# Nanobody design against glutathione S-transferase

The target was glutathione S-transferase from unclassified Betaproteobacteria.

Target sequence: MIDCYAWKTGNGRKAILMLAECGLPHRIIPIDLSKGEHKTPEYTKINPNQVIPAIIDHDVPGGPLTLFESGAILLYLADKSGKLLPAGARERGTCYQWMFWHSATFVPGVIALHLMAQGRIPREPAQEQAARARARVLYGMLETRLAGSVYLAGNDYCVADVMMAPMLTRRAWHGIDLADFPAVKRWYDAIVARPAAAEAFSDKPLK

Starting nanobody, numbered sequentially rather than by an antibody scheme: QVQLQESGGGLVQAGGSLRLSCAASGNLALFYSMGWYRQAPGKEREFVAAISDSGRTDYADSVKGRFTISRDNAKNTVYLQMNSLKPEDTAVYYCASDGEEYWGQGTQVTVSS

Computed backbone of the complex, before any changes:
């Protein structure tokens, strides 16, 4: 049994999607960010960064395992299930490249736009314009890759796609219309249409 | 900045119908999904319905089969068709963008017995 602490954010949807794709026994435990549930002493013991997602896997030799960081969670679940982790060195390496590109390049490139949208920092016009220009460059990198590849790591859907696709639910904050990025749109629509994507891409509240 | 404005509320008898509209000032095609929420006096705001950019819909159990959400990105408008209305549907109805970042001012729906 895997407990998944999540909310329907770009990051939370990654874990929800991955658990549905893996078919592992799990339950989703909602952490309502609007009520500060991510900042309680109880949740801080699970994730010291006070963010979602996090998991507790109770079915591990040696006792329960607590993990945070969405990329680590996704790789852990792929290894445990034997699903969505490329077997070949080329595809595996490309998968890791895009997962780390997401965390080290994409997210830092758009985070100010998220903070502005959430009211956590001021909407300074020049800063917003520059951040939106950067976001367009980043989506262009995705477009170039996906114009030449079915999925991020090749012909097969994998954990890199699970990591990246949910963040596109925040494209309004990035100032992005997917009509401008047809390969990204084709790829995104294919992922959202998967039966396992139904809960992750639904806007029905977790509670 | 996106602004959302609801309309179409009013007083209706039980069993009747209303169609709510939500006009967006920004490009509605940018949003992954749009939704309707409602708040009755003394209660917390609750989810009613949502529609994604691909047309996938979600409904609260209390309204399934009676309410239909739709969107028209060319008109920057989201609709909620409410049929077979019950007194329990009396609330202020709010339109919201994905992630609940933008909200309208609300439109009152009152269902009399």
């Amino acid at each position: 049994m895997i407990d998944c602490y999540a909310w329907k954010t770009g990051n939370g949807r990654k874990a929800i999607l991955m658990l549905a794709e893996c078919g592992l026994p799990h339950r989703i435990i909602p952490i309502d960010l609007s009520k500060g549930e991510h900042k309680t002493p109880e949740y801080t013991k699970i994730n010291p960064n006070q963010v979602i997602p996090a998991i507790i896997d109770h079915d591990v030799p040696g006792g329960p395992l607590t993990l945070f960081e969405s990329g680590a969670i996704l790789l852990y679940l792929a290894d445990k299930s034997g699903k969505l982790l490329p077997a070949g060195a080329r595809e595996r390496g490309t998968c890791y490249q895009w997962m780390f590109w997401h965390s080290a390049t994409f997210v830092p490139g758009v985070i100010a736009l998220h903070l502005m949208a959430q009211g956590r920092i001021p909407r300074e016009p020049a800063q917003e314009q520059a951040a939106r220009a950067r976001a367009r460059v980043l989506y262009g990198m995705l477009e170039t890759r996906l114009a030449g590849s079915v999925y991020l790591a090749g012909n097969d859907y994998c954990v890199a796609d699970v990591m990246m696709a949910p963040m596109l639910t925040r494209r309004a904050w990035h100032g992005i219309d997917l009509a401008d990025f047809p390969a990204v749109k084709r790829w995104y629509d294919a992922i959202v249409a998967r039966p396992a994507a139904a809960e992750a891409f639904s806007d029905k509240p977790l509670k | 900045q996106v602004q959302l404005q609801e309309s179409g509320g009013g007083l209706v008898q039980a069993g009747g119908s209303l169609r709510l509209s939500c006009a967006a000032s920004g490009n509605l095609a940018l949003f992954y999904s749009m939704g309707w929420y409602r708040q009755a006096p003394g209660k917390e705001r609750e989810f009613v319905a949502a529609i994604s950019d691909s047309g996938r819909t979600d409904y609260a159990d209390s309204v399934k089969g009676r309410f239909t959400i739709s969107r028209d990105n060319a008109k920057n408008t989201v609709y909620l068709q409410m049929n077979s209305l019950k007194p329990e549907d009396t609330a202020v109805y709010y339109c919201a963008s994905d992630g609940e970042e933008y909200w309208g001012q609300g439109t009152q729906v009152t269902v009399s017995s």

All structures and binding outcomes here are predictions from modelling, not measurements.

## 1. Position 50

The binder received tryptophan in place of Ala50, a CDR2 residue that grazed the target's Asp203. Under this variant, interaction was predicted to be strongly disfavoured. No reliable pose emerged, perhaps because the indole ring needed more room than the site offered.

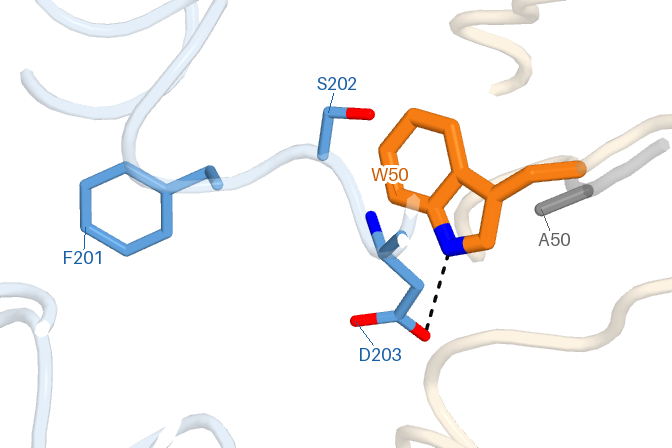
Tryptophan in place of Ala50 near target Phe201, Ser202 and Asp203, with the old side chain gray, the new one orange and target residues blue. Only one of the repeated predictions is pictured each time, with dashes for its possible hydrogen bonds; a bond that most other predictions lack is treated as absent in the text.

## 2. Positions 32 and 58

This variant had arginine in place of Tyr32 (CDR1) and leucine in place of Asp58 (CDR2). Tyr32 had rested against target Thr169 and Phe201, hydrogen-bonding to the latter's backbone; Asp58 had bonded to Ser202 and touched Lys204. Judged against the parent sequence, the pair conferred greatly diminished predicted binding. The complex could not be placed confidently, and either mutation could have been responsible.

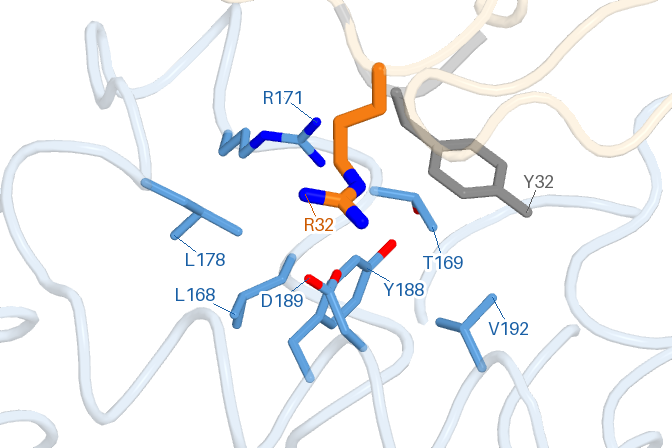
Arginine in place of Tyr32, laid onto the parent pose near target Thr169, Arg171 and Tyr188.

## 3. Positions 29, 59 and 101

The mutations were serine in place of Ala29 (CDR1), arginine in place of Tyr59 (CDR2) and tyrosine in place of Glu101 (CDR3). The old residues had only brushed target Arg171, Lys204 and Trp173, respectively. The modelled hold on the target became tighter, and this became the parent sequence.

Ser29 hydrogen-bonded to target Asp177 and, through its backbone, to Arg171. Tyr101 lay against Trp173, while Arg59 remained peripheral. The binder's Tyr32 and Asp53 also gained bonds to target Arg13 and Tyr188, respectively. Added hydrogen bonding and aromatic packing plausibly helped, though no mutation was tested alone.

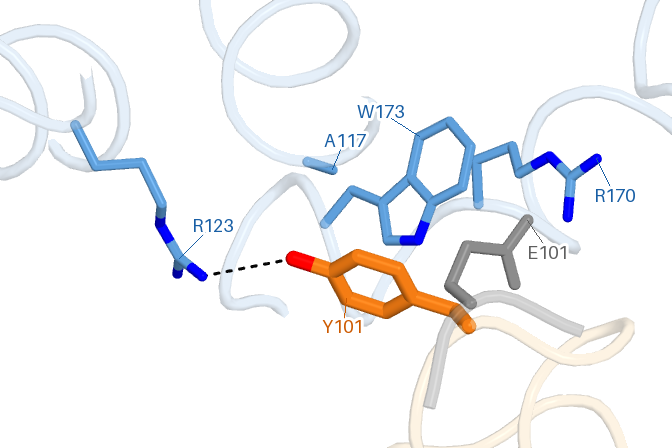
Tyrosine in place of Glu101 near target Ala117, Arg123, Arg170 and Trp173.

## 4. Position 98

The binder took isoleucine in place of Asp98, a CDR3 residue in faint contact with target Thr169, Arg170 and Ala172. This variant was predicted to bind less avidly than the parent sequence. Ile98 met target Asp203, and the binder's Tyr32 lost its bond to Arg13. A small acid may have suited this arginine-rich neighbourhood better than a branched hydrocarbon.

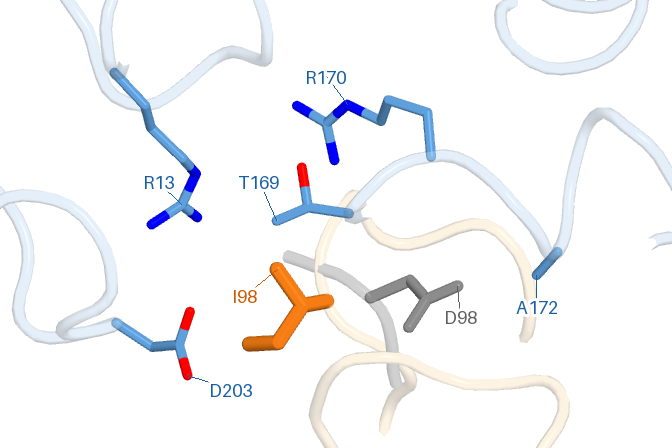
Isoleucine in place of Asp98 near target Arg13, Arg170 and Asp203.

## 5. Positions 50 and 52

CDR2 received arginine in place of Ala50 and isoleucine in place of Ser52, which had skimmed target Asp203 and Phe201, respectively. With these mutations, the computed interaction was heavily disfavoured. No dependable pose was found; two larger side chains may have crowded this stretch of the target.

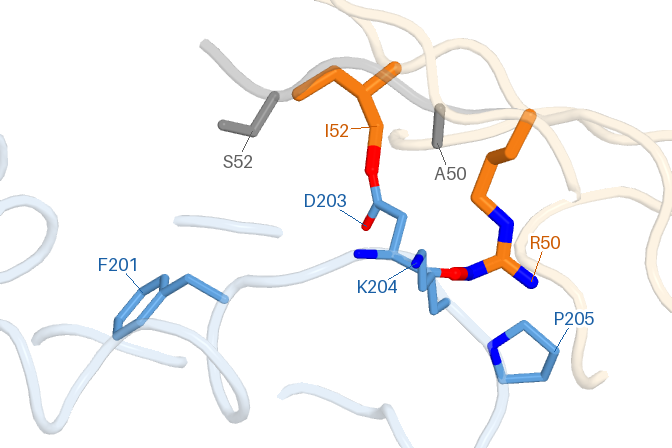
Arginine in place of Ala50 and isoleucine in place of Ser52 near target Phe201, Asp203 and Lys204.

## 6. Position 98

This variant carried glutamine in place of Asp98, which had lightly touched target Thr169, Arg170 and Ala172. Relative to the parent sequence, it conferred much weaker predicted binding. Gln98 bonded to the Thr169 backbone and leaned on Arg170, but the binder's Asp53 lost target Tyr188. The new contacts apparently did not repay that loss or the missing charge.

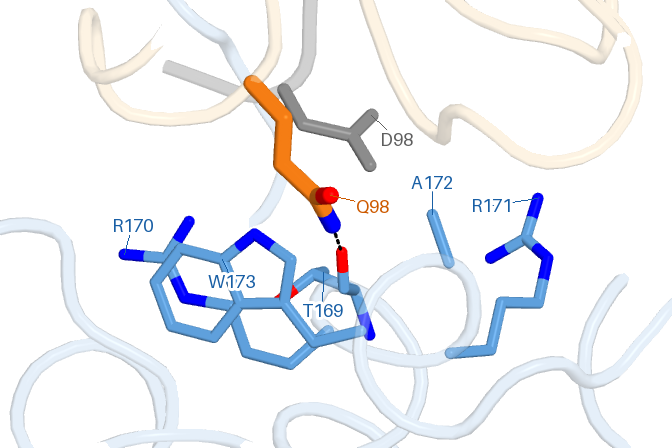
Glutamine in place of Asp98 near target Thr169, Arg170 and Ala172.

## 7. Position 32

The mutation was methionine in place of Tyr32, which had contacted target Arg13, Thr169, Phe201 and Asp203, hydrogen-bonding to Arg13 and the Phe201 backbone. The predicted hold became far looser. Met32 found no stable partner, the pose shifted, and the binder's Ser29 and Asp53 lost hydrogen bonds. The position probably needed a polar group to anchor it.

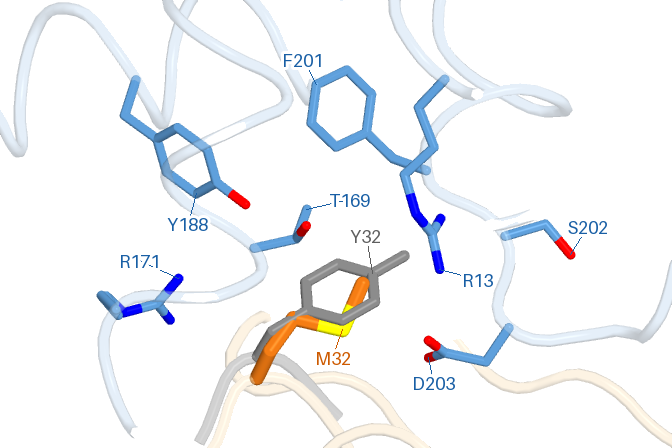
Methionine in place of Tyr32 near target Arg13, Thr169 and Phe201.

## 8. Positions 50 and 101

The binder had glutamate in place of Ala50, which had grazed target Asp203, and asparagine in place of Tyr101, which had rested on Trp173. It was expected to bind less avidly than the parent sequence. Glu50 bonded to target Ser202 and the Asp203 backbone but brought two negative charges together. Asn101 still reached Trp173, while the binder's Tyr32 lost Phe201. Repulsion and reduced packing were both plausible costs.

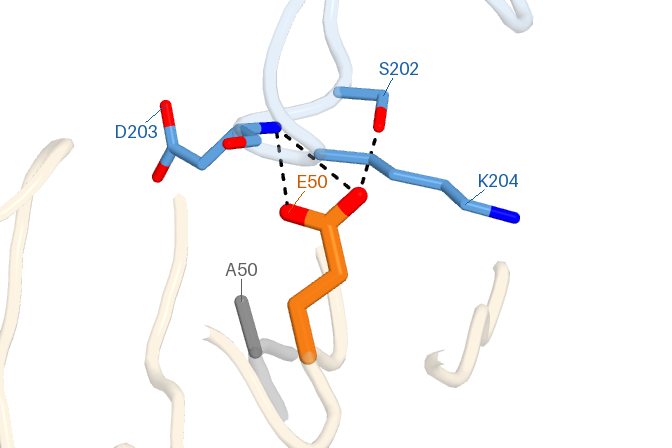
Glutamate in place of Ala50 near target Ser202, Asp203 and Lys204.

## 9. Position 30

CDR1 received aspartate in place of Leu30, which had lain against target Asp177. Under this variant, interaction was predicted to be disfavoured. Asp30 stayed beside Asp177, and the binder's Ser29 lost its bond to that residue. A like charge on so short a side chain may have disturbed the pairing.

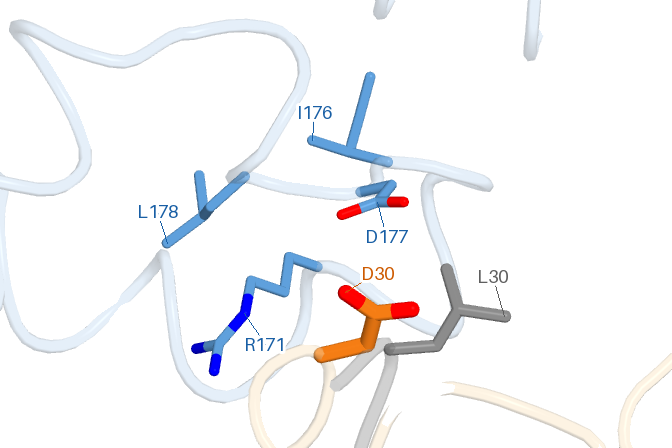
Aspartate in place of Leu30 near target Arg171 and Asp177.

## 10. Positions 32 and 98

The mutations were arginine in place of Tyr32, which had bonded to target Arg13 and Phe201, and phenylalanine in place of Asp98, which had brushed Thr169, Arg170 and Ala172. Compared with the parent sequence, they sharply diminished modelled binding. No credible pose formed. Adding a positive charge and removing a negative one near target arginines may both have hurt.

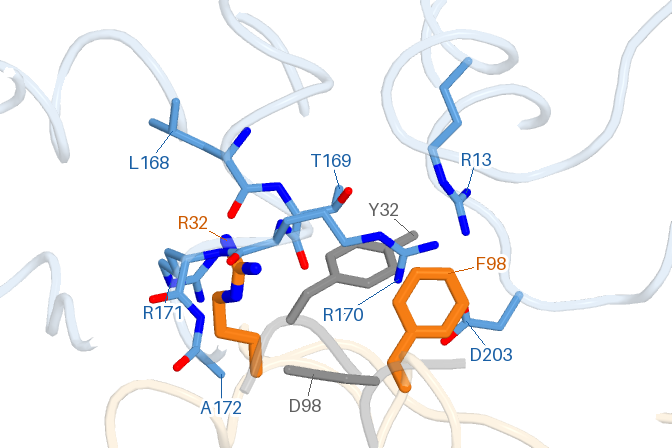
Arginine in place of Tyr32 and phenylalanine in place of Asp98, laid onto the parent pose near target Arg13 and Arg170.

## 11. Position 98

This variant had tyrosine in place of Asp98, a marginal neighbour of target Thr169, Arg170 and Ala172. Its computed grip was much looser. Tyr98 settled against Arg170, but the binder's Ser29 lost its bond to Arg171, and Asp53 lost Tyr188. The ring probably strained the fit elsewhere.

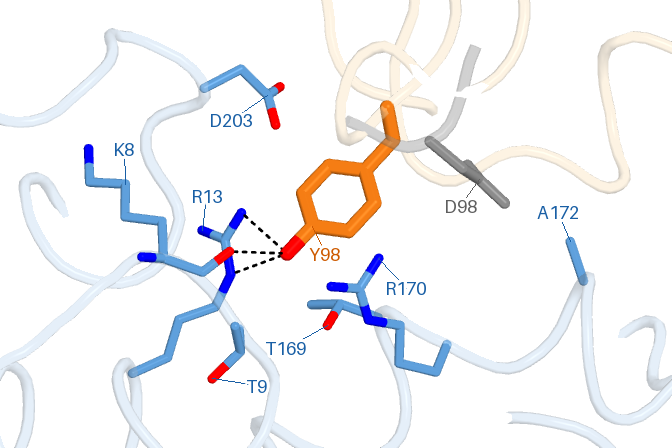
Tyrosine in place of Asp98 near target Arg13, Thr169 and Arg170.

## 12. Positions 32 and 98

The binder took aspartate in place of Tyr32, which had spanned target Arg13 and Phe201, and histidine in place of Asp98, which had skimmed Thr169, Arg170 and Ala172. It was predicted to bind far less avidly than the parent sequence. Its placement was too uncertain for contacts to explain why.

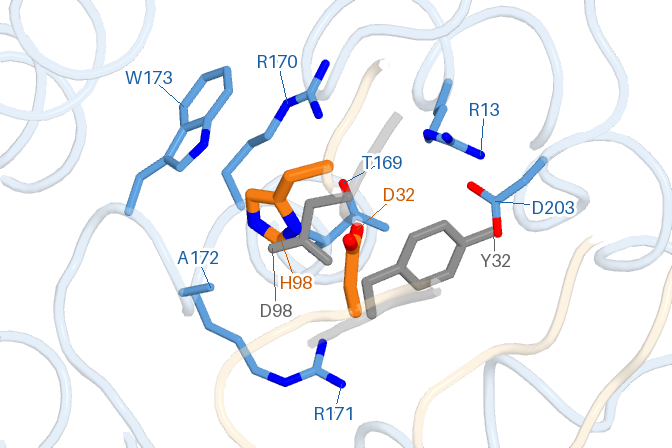
Aspartate in place of Tyr32 and histidine in place of Asp98 near target Arg13, Thr169 and Arg170.

## 13. Positions 30, 98 and 101

This variant combined alanine in place of Leu30, glutamate in place of Asp98 and isoleucine in place of Tyr101. Leu30 had touched target Asp177, Tyr101 had touched Trp173, and Asp98 had grazed the region around Arg170. The modelled interaction was strongly disfavoured.

Ala30 kept Asp177, Glu98 stayed marginal, and Ile101 met target Ala117 and Trp173. However, the binder's Ser29 lost its bond to Arg171, and Tyr32 lost Arg13. Retaining the charge at position 98 did not protect this combination.

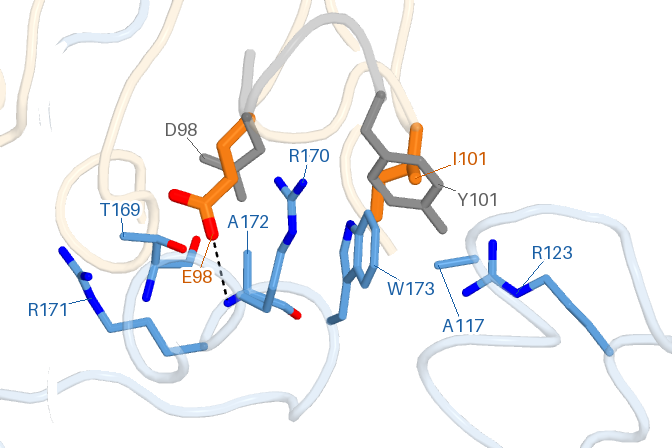
Glutamate in place of Asp98 and isoleucine in place of Tyr101 near target Ala117, Arg170 and Trp173.

## 14. Positions 58, 59 and 101

The mutations were arginine in place of Asp58, histidine in place of Arg59 and methionine in place of Tyr101. Asp58 had bonded to target Ser202 and touched Lys204, Arg59 had brushed Lys204, and Tyr101 had rested on Trp173. Against the parent sequence, the set conferred far poorer predicted binding. No convincing pose resulted; charge reversal beside Lys204 was one possible cause.

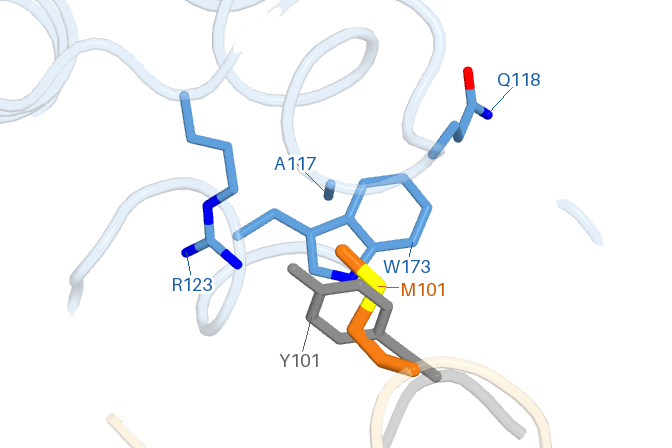
Methionine in place of Tyr101, laid onto the parent pose near target Gln118 and Trp173.

## 15. Positions 30 and 100

The binder received glutamate in place of Leu30, which had contacted target Asp177, and glycine in place of Glu100, a CDR3 residue without a lasting partner. The predicted hold became tighter, and this became the parent sequence.

Glu30 sat beside Asp177 despite their like charges, Gly100 made no stable contact, and the binder's Tyr101 gained target Ala172. These contacts explained little. Glutamate's longer reach may have eased the repulsion suspected with aspartate, or glycine may have let CDR3 settle.

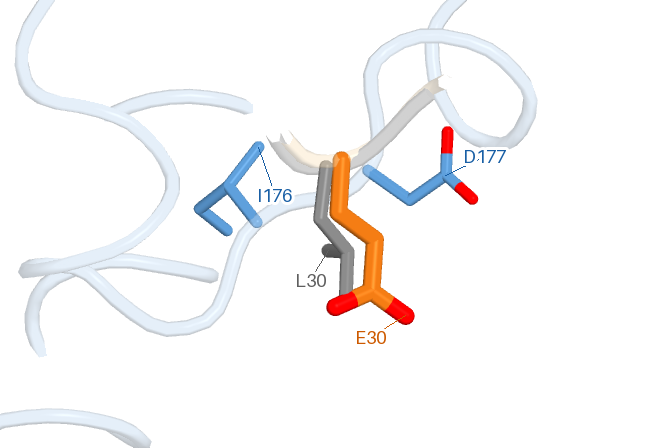
Glutamate in place of Leu30 near target Ile176 and Asp177.

## 16. Positions 29 and 56

This variant had leucine in place of Ser29, which had bonded to target Arg171 and Asp177, and serine in place of Arg56 (CDR2), which had bonded to the Val192 backbone and touched Ala198. It was expected to bind much less avidly than the parent sequence. No trustworthy pose emerged, possibly because Ser29's hydroxyl and Arg56's reach were lost together.

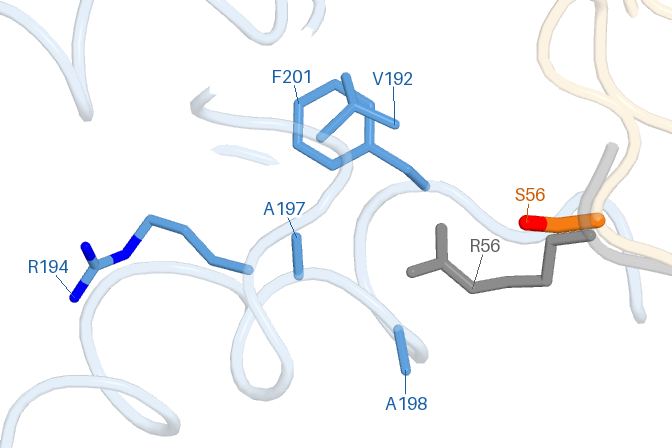
Serine in place of Arg56, laid onto the parent pose near target Val192, Ala198 and Phe201.

## 17. Position 32

The mutation was asparagine in place of Tyr32, which had contacted target Arg13, Thr169, Phe201 and Asp203 and bonded to the backbones of Phe201 and Ser202. Under this variant, interaction was predicted to be favoured, and the mutation was kept.

The pose shifted. Asn32 nestled against target Thr169, Arg170, Ala172 and Trp173, bonding to the backbones of Arg171 and Ala172. The binder's Glu30 left Asp177 for a salt bridge with Arg123, although Ser29 lost its hydrogen bonds. A compact amide could probably satisfy backbone groups that methionine could not.

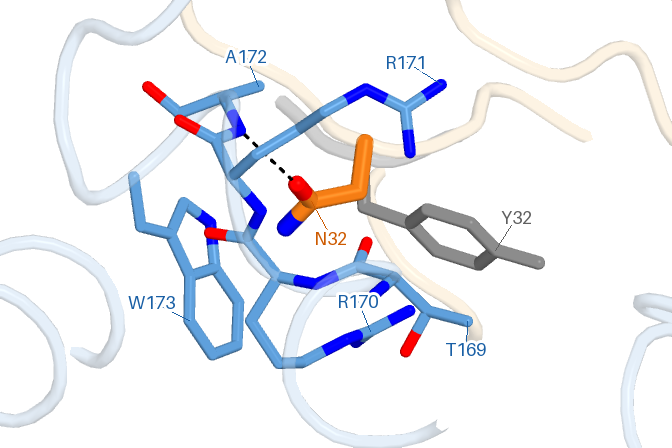
Asparagine in place of Tyr32, with the old binder laid onto the new pose near target Thr169, Arg171, Ala172 and Trp173.

## The final design

Variant 17 was best overall, with a confidently modelled interface and far better predicted binding than the starting nanobody. It carried Ser29, Glu30, Asn32, Arg59, Gly100 and Tyr101.

Final sequence: QVQLQESGGGLVQAGGSLRLSCAASGNLSEFNSMGWYRQAPGKEREFVAAISDSGRTDRADSVKGRFTISRDNAKNTVYLQMNSLKPEDTAVYYCASDGGYYWGQGTQVTVSS

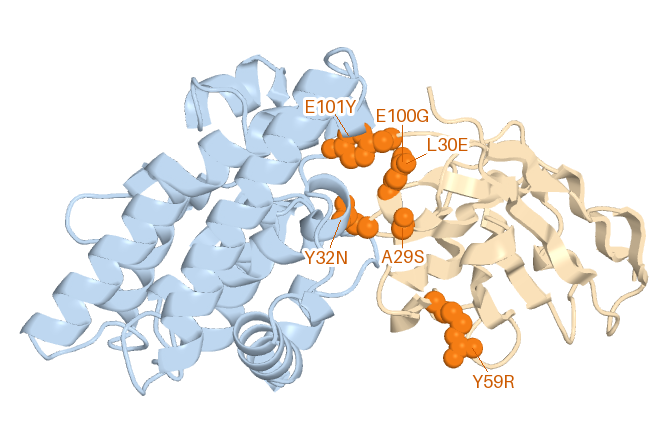
The final complex, with the target pale blue, the binder pale orange and side chains that differ from the start as orange spheres.

## What the predictions favoured

The predictions favoured a small, neutral hydrogen-bonding residue at binder position 32, facing the target's Thr169–Trp173 helix. In CDR3, Asp98 bonded to target Trp173, Tyr101 engaged Gln118 and Trp173, and Tyr102 bonded to the Ala117 and Gly119 backbones.

Binder acids paired with target bases: Glu30 with Arg123, Glu44 with Lys35, Asp53 with Arg171 and Asp61 with Lys204. The binder's Phe47, Arg56 and Asp58 held the target's Phe201–Pro205 stretch through packing and backbone hydrogen bonds.

The predictions argued against replacing the binder's Asp98, enlarging Ala50, or using aspartate at 30 or methionine at 32. Charged residues at 32 and replacements of Arg56, Asp58 or Tyr101 also fared poorly, but were tested only alongside other mutations.